Recognition of spore coat protein U by a helical minibinder

The binder covered a patch of strands and neighbouring loops on spore coat protein U, from Pseudomonadota. All structures here were computed, and every effect on binding is a prediction rather than a measurement.

Target sequence: MLLSLPQPLRAATDSDTFQVTASVLAACSITANDLNFGNYNPVSGTPLNAATTLEITCTNGAAYEVGLSAGLGAGASVATRFMTNGGNQLAYSLYSDAARTSIWGETAGIDTVSGTGSGALQVLTVYGQIPGGQSVPAGLYTDTVTATITY

Starting binder, 93 residues: SLEYVYDYIMGYIKYPDDDDLDSPEVMEVVALYYAYKNGQISFLEYLKAIAENNGLPFDEEEDEELEEEYEEEFEEQMEKFLEKRRKRKEKKQ

Predicted complex (target, then binder):
């Protein structure tokens, strides 16, 4: 029988780590509102301006680009779009700035509008113009433009 | 003048016609407000754009007398209008 003093017990601890991971997906949605120019006077030399909005929601921090198609008018381009009534065409343009100097087109890195999602609703303004002095018959002129968000 | 353009805008947003929430004039007032709200244009540039697009008199030199009081009322009334407009458009869907 050995006579030894009991040693004080000290709590021993051991630890290790594990990683916790998740992947959050980038997601965007877009809603486009109609652009209505109202009444165009073909005898006036004054351009007719109008504006509308695109409503987007993207994951916070997600980069996006918004493009606008050239529309359905025969021979249209993003530089010159056409509303139509039968065989008649009324030229118009869509811009990304209030001064109407930057054509809003569909080619990424060139004439699309870029931004970063906030996780909440963001509203973009589309600026439209019908140049003055276009001699076209009276009637309702229409076009359809597709707004596409790429992320 | 600034006051004339301001009253023009208020005619659409303060006493809105429920049947005309999507007229070209209302759409313009709203779309340019978002450009203002996003910092793309100033309040003065907002008023100038509305005046030019509608053939209203607007003298930029008079606009140096622009008061913060007008801008604060404008934002208050516009946000009230937008809330009402959103609710009315939801009912039409």
């Amino acid at each position: 029988m050995l006579l030894s003093l009991p040693q004080p017990l000290r709590a021993a601890t051991d630890s290790d780590t594990f990683q916790v991971t998740a992947s959050v997906l980038a997601a965007c949605s877009i809603t486009a509102n109609d652009l209505n120019f109202g009444n165009y006077n073909p005898v006036s030399g004054t351009p007719l301006n109008a504006a509308t909005t695109l409503e987007i929601t993207c994951t916070n921090g997600a980069a996006y680009e918004v493009g606008l198609s050239a529309g359905l008018g025969a021979g249209a381009s993003v530089a010159t779009r056409f509303m139509t009534n039968g065989g008649n065409q009324l030229a118009y343009s869509l811009y990304s700035d209030a001064a109407r100097t930057s054509i809003w087109g569909e080619t990424a890195g060139i004439d699309t509008v870029s931004g970063t999602g906030s996780g909440a609703l963001q509203v973009l303004t589309v600026y439209g113009q019908i140049p003055g002095g276009q001699s076209v018959p009276a009637g309702l002129y229409t076009d359809t433009v597709t707004a596409t968000i790429t992320y | 003048s600034l006051e004339y353009v301001y009253d023009y805008i208020m005619g659409y947003i303060k006493y809105p016609d429920d049947d005309d929430l999507d007229s070209p004039e209302v759409m313009e007032v709203v779309a340019l407000y978002y450009a203002y709200k996003n910092g793309q244009i100033s309040f003065l540039e907002y008023l100038k754009a509305i005046a030019e697009n509608n053939g209203l008199p607007f003298d930029e030199e008079e606009d140096e007398e622009l008061e913060e009081e007008y801008e604060e009322e404008f934002e208050e009334q516009m946000e009230k209008f937008l809330e009402k407009r959103r609710k009315r458009k939801e009912k039409k869907q």

The binder's second helix lay across the target's strand residues Ala51, Thr52, Val123, Thr125 and Tyr127, and reached the loop from Asn36 to Gly38. The binder's next loop met the target's Ser96, and its third helix met the target's Asn49. Each variant was compared with the parent, meaning the best design up to that point.

1. Pro24 to Leu with Gln40 to Glu appeared detrimental to predicted binding. In the second helix, the binder's Pro24 had rested against the target's Asn36, Phe37 and Gly38, whereas leucine reached only Asn36. In the following loop, Glu40 kept glutamine's hydrogen bond and packing with the target's Tyr127, but exchanged a bond to the backbone of Ser96 for one to Ala98. Either change could have been responsible, and neither was retained.

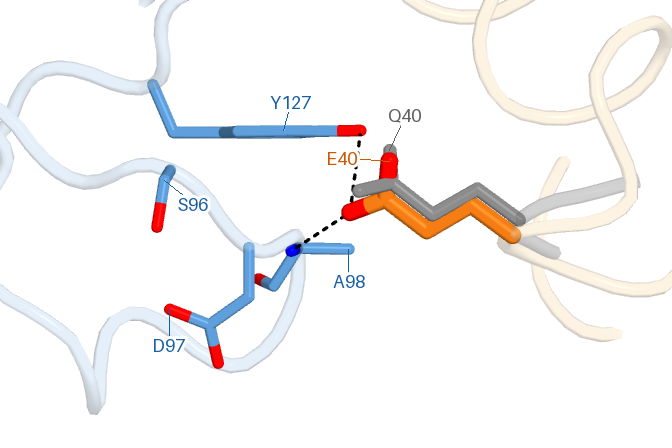
Gln40 to Glu near the target's Ser96, Asp97, Ala98 and Tyr127, with the old side chain gray, the new one orange and the target's residues blue. The close-ups each come from a single predicted structure, whose polar contacts are dashed; the description keeps to bonds found in a majority of the models.

2. In the variant combining Ala35 to Asp with Gln77 to Glu, predicted recognition was poorer than in the parent. No reliable bound arrangement emerged. The binder's Ala35, in the second helix, had grazed the target's Thr125 and Tyr127, while Gln77, in the fourth, had no steady contact. Confining a charge against the target was the likelier cost, though this was not isolated.

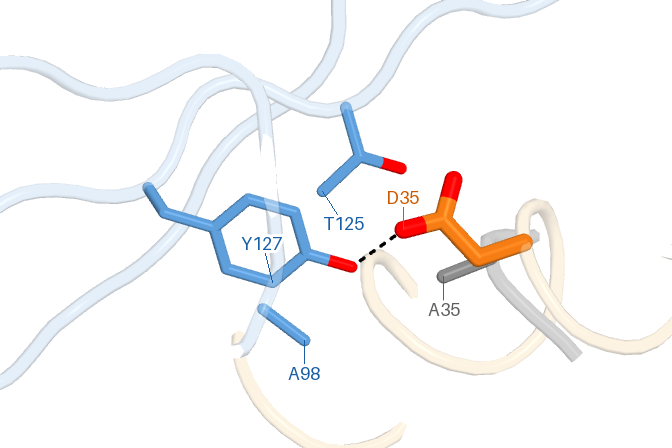
Ala35 to Asp beside the target's Ala98, Thr125 and Tyr127.

3. Val29 to Ile with Arg85 to Trp signalled a possible affinity gain in the model. Position 29, in the second helix, had no steady target contact before or after. In the fourth helix, Trp85 brushed the target's Asn33, Thr53 and Glu55, where arginine had made no lasting contact. The broad indole ring may have covered a little more surface, but such light contact explained little. This variant became the parent.

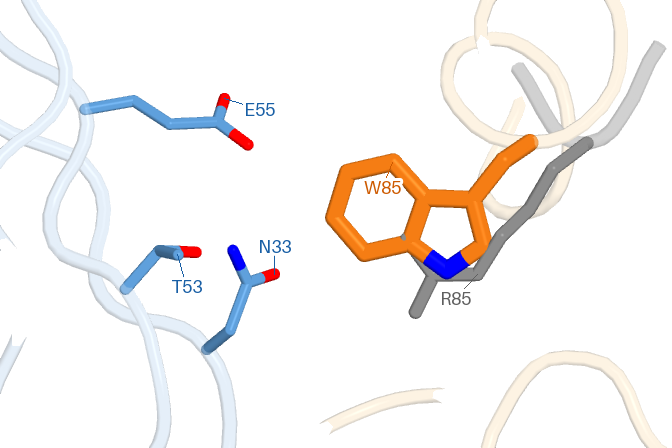
Arg85 to Trp near the target's Asn33, Thr53 and Glu55.

4. Met27 to Ile with Arg88 to Thr appeared strongly detrimental to computed binding. Ile27, in the second helix, still lay against the target's Asn33 and Thr52, but the short Thr88, in the fourth, lost arginine's hydrogen bond to Asn33. The binder also shifted: its Asn38 and Gln40 lost their bonds to the backbone of the target's Val123 and Ser96, and its Pro24 left Gly38. New packing by the binder's Leu32, Ala35 and Trp85 evidently did not compensate.

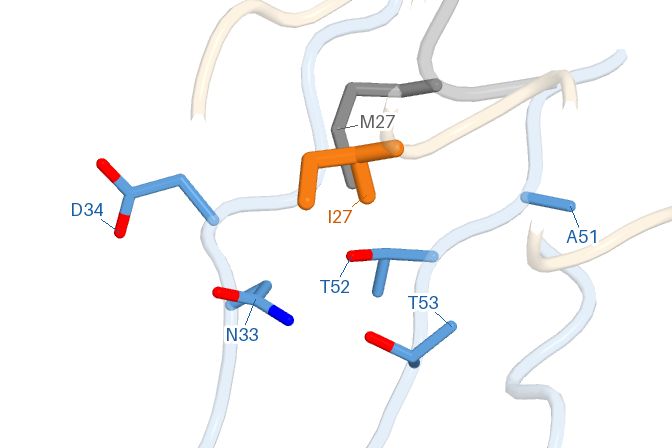
Met27 to Ile among the target's Asn33, Asp34, Ala51, Thr52 and Thr53.

5. With Tyr34 to Glu and Ile41 to Met, modelled recognition was far poorer than in the parent. The binder could no longer be placed with confidence. Its Tyr34, in the second helix, had leaned on the target's Val123, while the loop residue Ile41 only skimmed Ala98. Replacing an aromatic ring with a carboxylate beside a nonpolar valine was the more plausible cause.

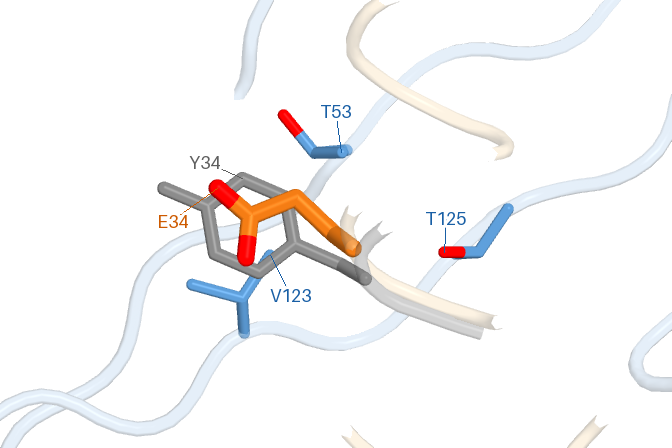
Tyr34 to Glu near the target's Thr53, Val123 and Thr125.

6. Ala35 to Val, made alone, pointed to a large loss of predicted affinity. Alanine's light contact with the target's Thr125 and Tyr127 gave way to a complex with no dependable geometry. Since valine is uncharged, size or shape was the probable difficulty: its branched side chain may have held the helix off the strand, and it is also a poorer helix former.

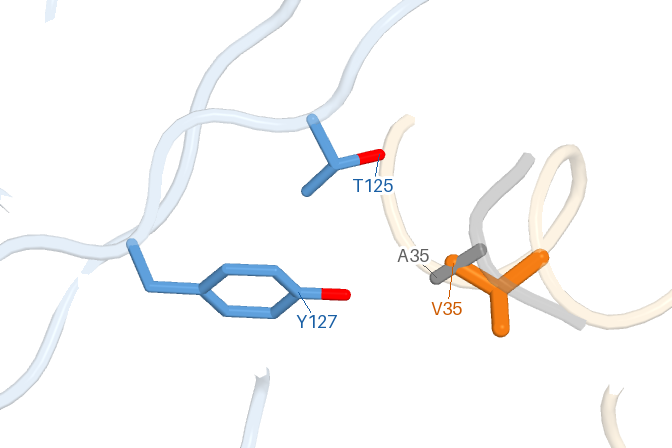
Ala35 to Val beside the target's Thr125 and Tyr127.

7. Ala35 to Leu with Asn53 to Asp appeared highly detrimental to predicted binding. The binder's Asn53, in the third helix, had hydrogen-bonded to and rested against the target's Asn49, but the variant's placement was too uncertain to assign contacts. Leucine suits helices well, so its bulk beside the target's Thr125 and Tyr127 was suspect, as valine's had been. The aspartate's effect could not be separated here.

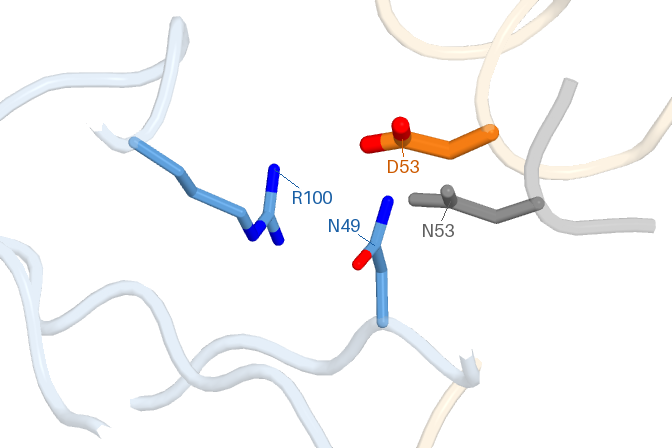
Asn53 to Asp near the target's Asn49 and Arg100.

8. In the variant carrying Ala49 to Ile and Phe74 to Val, computed recognition was improved over the parent. The binder's Ile49, in the third helix, just reached the target's Ala98, whereas alanine had made no steady contact. Position 74, in the fourth helix, had none with either residue. A small nonpolar contact or altered packing within the binder may have helped, but the contacts did not settle which. Both mutations were carried forward.

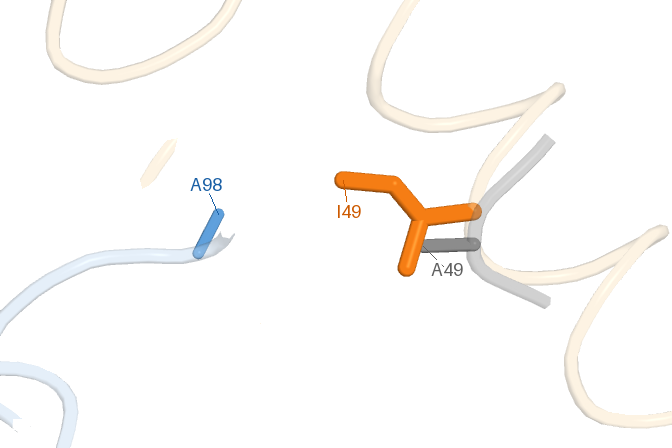
Ala49 to Ile beside the target's Ala98.

9. Gln40 to Ile with Arg88 to Thr indicated a steep fall in predicted affinity. No credible docking remained. The binder's Gln40 had hydrogen-bonded to the target's Tyr127 and the backbone of Ser96, which an isoleucine side chain cannot do, and threonine had already failed to replace Arg88's bond to the target's Asn33. Removing polar links at two separate sites probably left the binder poorly located.

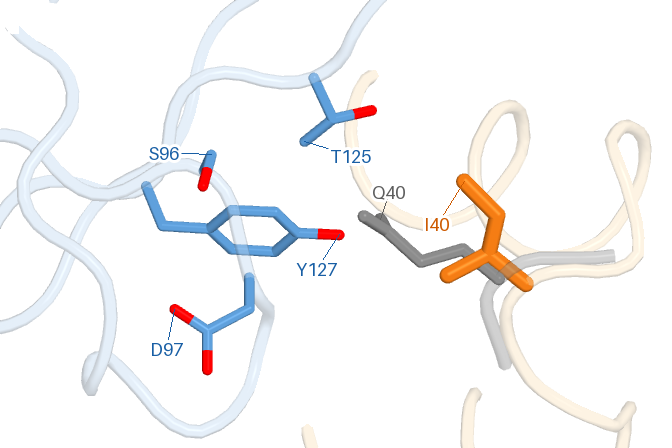
Gln40 to Ile among the target's Ser96, Asp97, Thr125 and Tyr127.

10. Pro24 to Ala with Ala35 to Asn appeared very damaging to modelled binding. The complex became ill defined. In this parent the binder's Pro24 lay against the target's Asn36, and losing its rigid ring may have mattered. However, asparagine also enlarged position 35 beside the target's Thr125 and Tyr127, which could have sufficed.

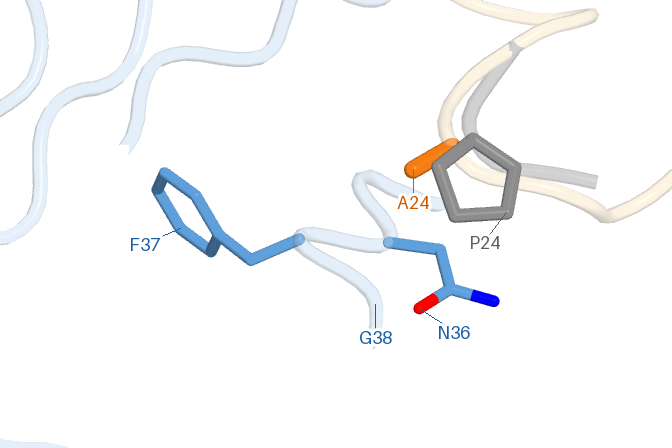
Pro24 to Ala near the target's Asn36, Phe37 and Gly38.

11. With Pro24 to Asp and Ala31 to Phe, predicted recognition fell far below the parent's. No trustworthy binding mode was found. The binder's Ala31, in the second helix, had nestled against the target's Ala51 and Thr52 while its backbone hydrogen-bonded to Thr125. So close an approach probably left no room for a phenyl ring, although replacing the proline beside the target's Asn36 may have contributed.

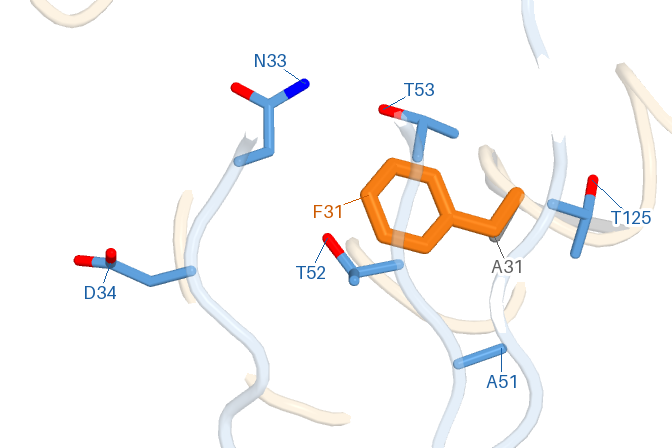
Ala31 to Phe, laid onto the earlier design's pose, among the target's Ala51, Thr52, Thr53 and Thr125.

12. Tyr34 to Asp with Ile49 to Glu suggested a major loss of computed affinity. The binder's position on the target became uncertain. Both mutations put carboxylates where the parent had met nonpolar target residues, Val123 firmly and Ala98 lightly. Shedding water from a charge without a compensating partner is costly, which would also fit the earlier result with the binder's Glu34.

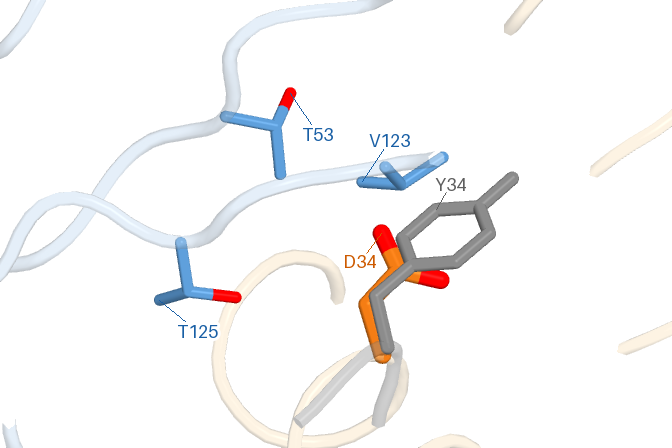
Tyr34 to Asp near the target's Thr53, Val123 and Thr125.

13. Asp22 to Asn with Ala31 to Gln appeared severely detrimental to predicted binding. The model gave no convincing complex. The binder's loop residue Asp22 had only grazed the target's Asn36, and its replacement was similar in shape. Suspicion therefore fell on Gln31, which, though flexible and polar, was probably too long for the space against the target's Ala51 and Thr52.

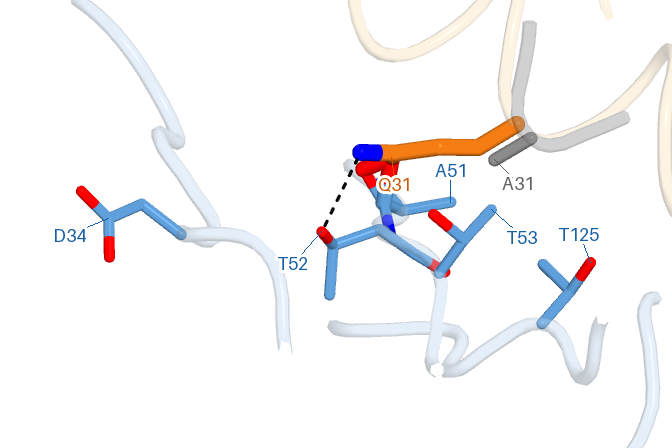
Ala31 to Gln among the target's Asp34, Ala51, Thr52, Thr53 and Thr125.

14. In the variant with Met27 to Gln and Arg86 to Lys, predicted recognition was about equal to the parent's. Gln27 kept methionine's contact with the target's Thr52, added one with Leu35, and hydrogen-bonded to the backbone of Asp34 and Asn36. Position 86, in the binder's fourth helix, still had no steady contact. The binder's Arg88 lost its bond to the target's Asn33, perhaps offsetting the new ones. The parent was kept.

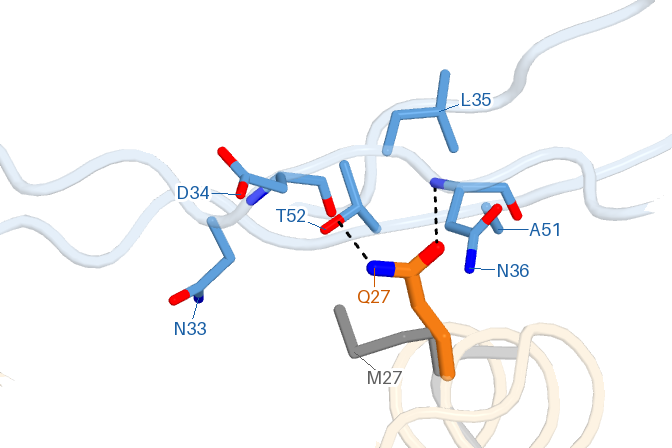
Met27 to Gln near the target's Asn33, Asp34, Leu35, Asn36 and Thr52.

15. Glu83 to Ala registered as probably neutral for predicted affinity. This position in the binder's fourth helix made no steady target contact with either side chain, so its charge seemed dispensable. The mutation was not adopted.

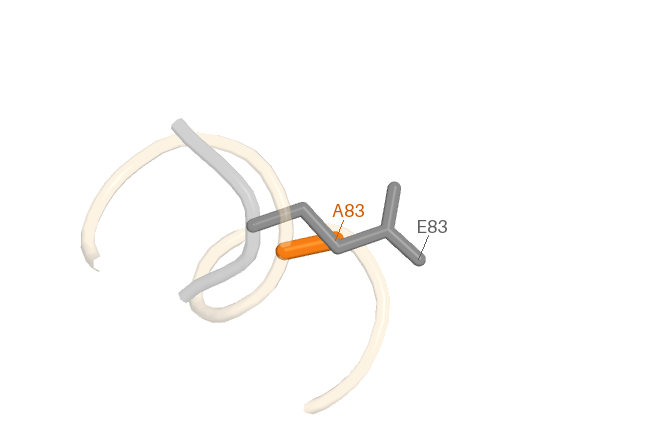
Glu83 to Ala, with no target residue close enough to be drawn.

16. Pro24 to Tyr with Asn53 to Val appeared detrimental to computed binding. Tyr24 still met the target's Asn36, but Val53, lacking a polar group, lost the hydrogen bond to Asn49. Elsewhere the binder's Glu28, Ala35 and Arg86 gained contacts with the target's Ala51, Thr125 and Leu121, respectively, while its Leu32 left Tyr127. The lost interactions may have outweighed the new ones.

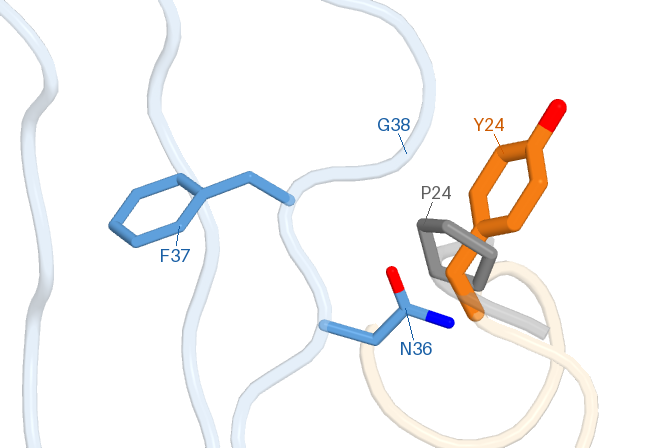
Pro24 to Tyr near the target's Asn36, Phe37 and Gly38.

17. With Ala31 to Val and Ile49 to Met, modelled recognition was much poorer than in the parent. The binder found no well-defined seat. Methionine preserved the nonpolar character of a position that only skimmed the target's Ala98, making Val31 the likelier cause. Even two extra methyl groups may have crowded the target's Ala51 and Thr52 and disturbed the bond to Thr125.

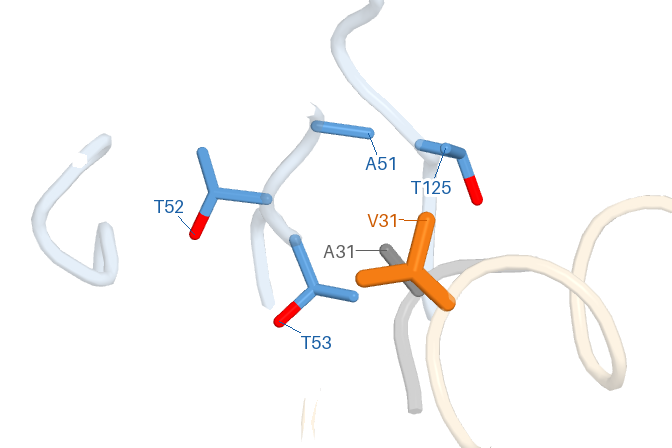
Ala31 to Val among the target's Ala51, Thr52, Thr53 and Thr125.

18. Asn53 to Asp, made alone, signalled a gain in predicted affinity. The binder's Asp53 kept the hydrogen bond to the target's Asn49 and added packing that asparagine had lacked in this parent. A carboxylate may have accepted that bond more strongly from the target's amide. Although the parent differed, the result also implicated Leu35 in the loss seen in variant 7. The mutation was retained.

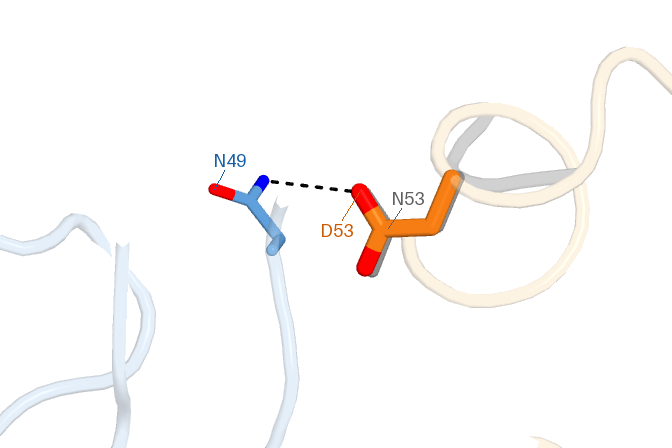
Asn53 to Asp beside the target's Asn49.

Variant 18 was the best design overall, with a confidently modelled interface and predicted binding far better than at the start. It carried Val29 to Ile, Ala49 to Ile, Asn53 to Asp, Phe74 to Val and Arg85 to Trp.

Final binder: SLEYVYDYIMGYIKYPDDDDLDSPEVMEIVALYYAYKNGQISFLEYLKIIAEDNGLPFDEEEDEELEEEYEEEVEEQMEKFLEKWRKRKEKKQ

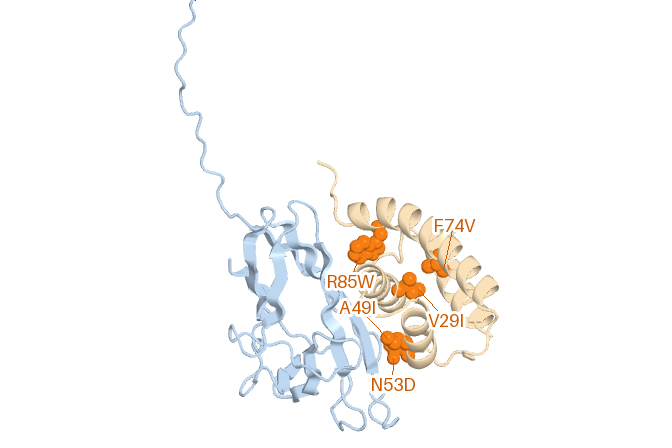
The whole final complex, with the target pale blue, the binder pale orange and the side chains that differ from the start as orange spheres.

The predictions favored a helix lying close against the target's strands, with alanine at binder positions 31 and 35. Every variant that enlarged either fared worse, although only Val35 was tested alone. Around these, the binder's Tyr34 and Leu32 covered the target's Val123 and Tyr127, and its Pro24 met Asn36 and Phe37. Position 27, against the target's Thr52, appeared to accept a long, unbranched side chain, either methionine or glutamine.

Polar groups completed the fit. The binder's Asn38 bonded to the backbone of the target's Val123, Gln40 to Ser96 and Tyr127, and Arg88 and Lys89 to Asn33. Aspartate at binder position 53, facing the target's Asn49, was the only predicted gain traced to a single mutation. Above all, the predictions argued against added bulk at binder positions 31 and 35. On the weaker evidence of paired mutations, they also disfavored acids at 34, replacing Pro24, and giving up the hydrogen-bonding side chains at 40, 53 and 88.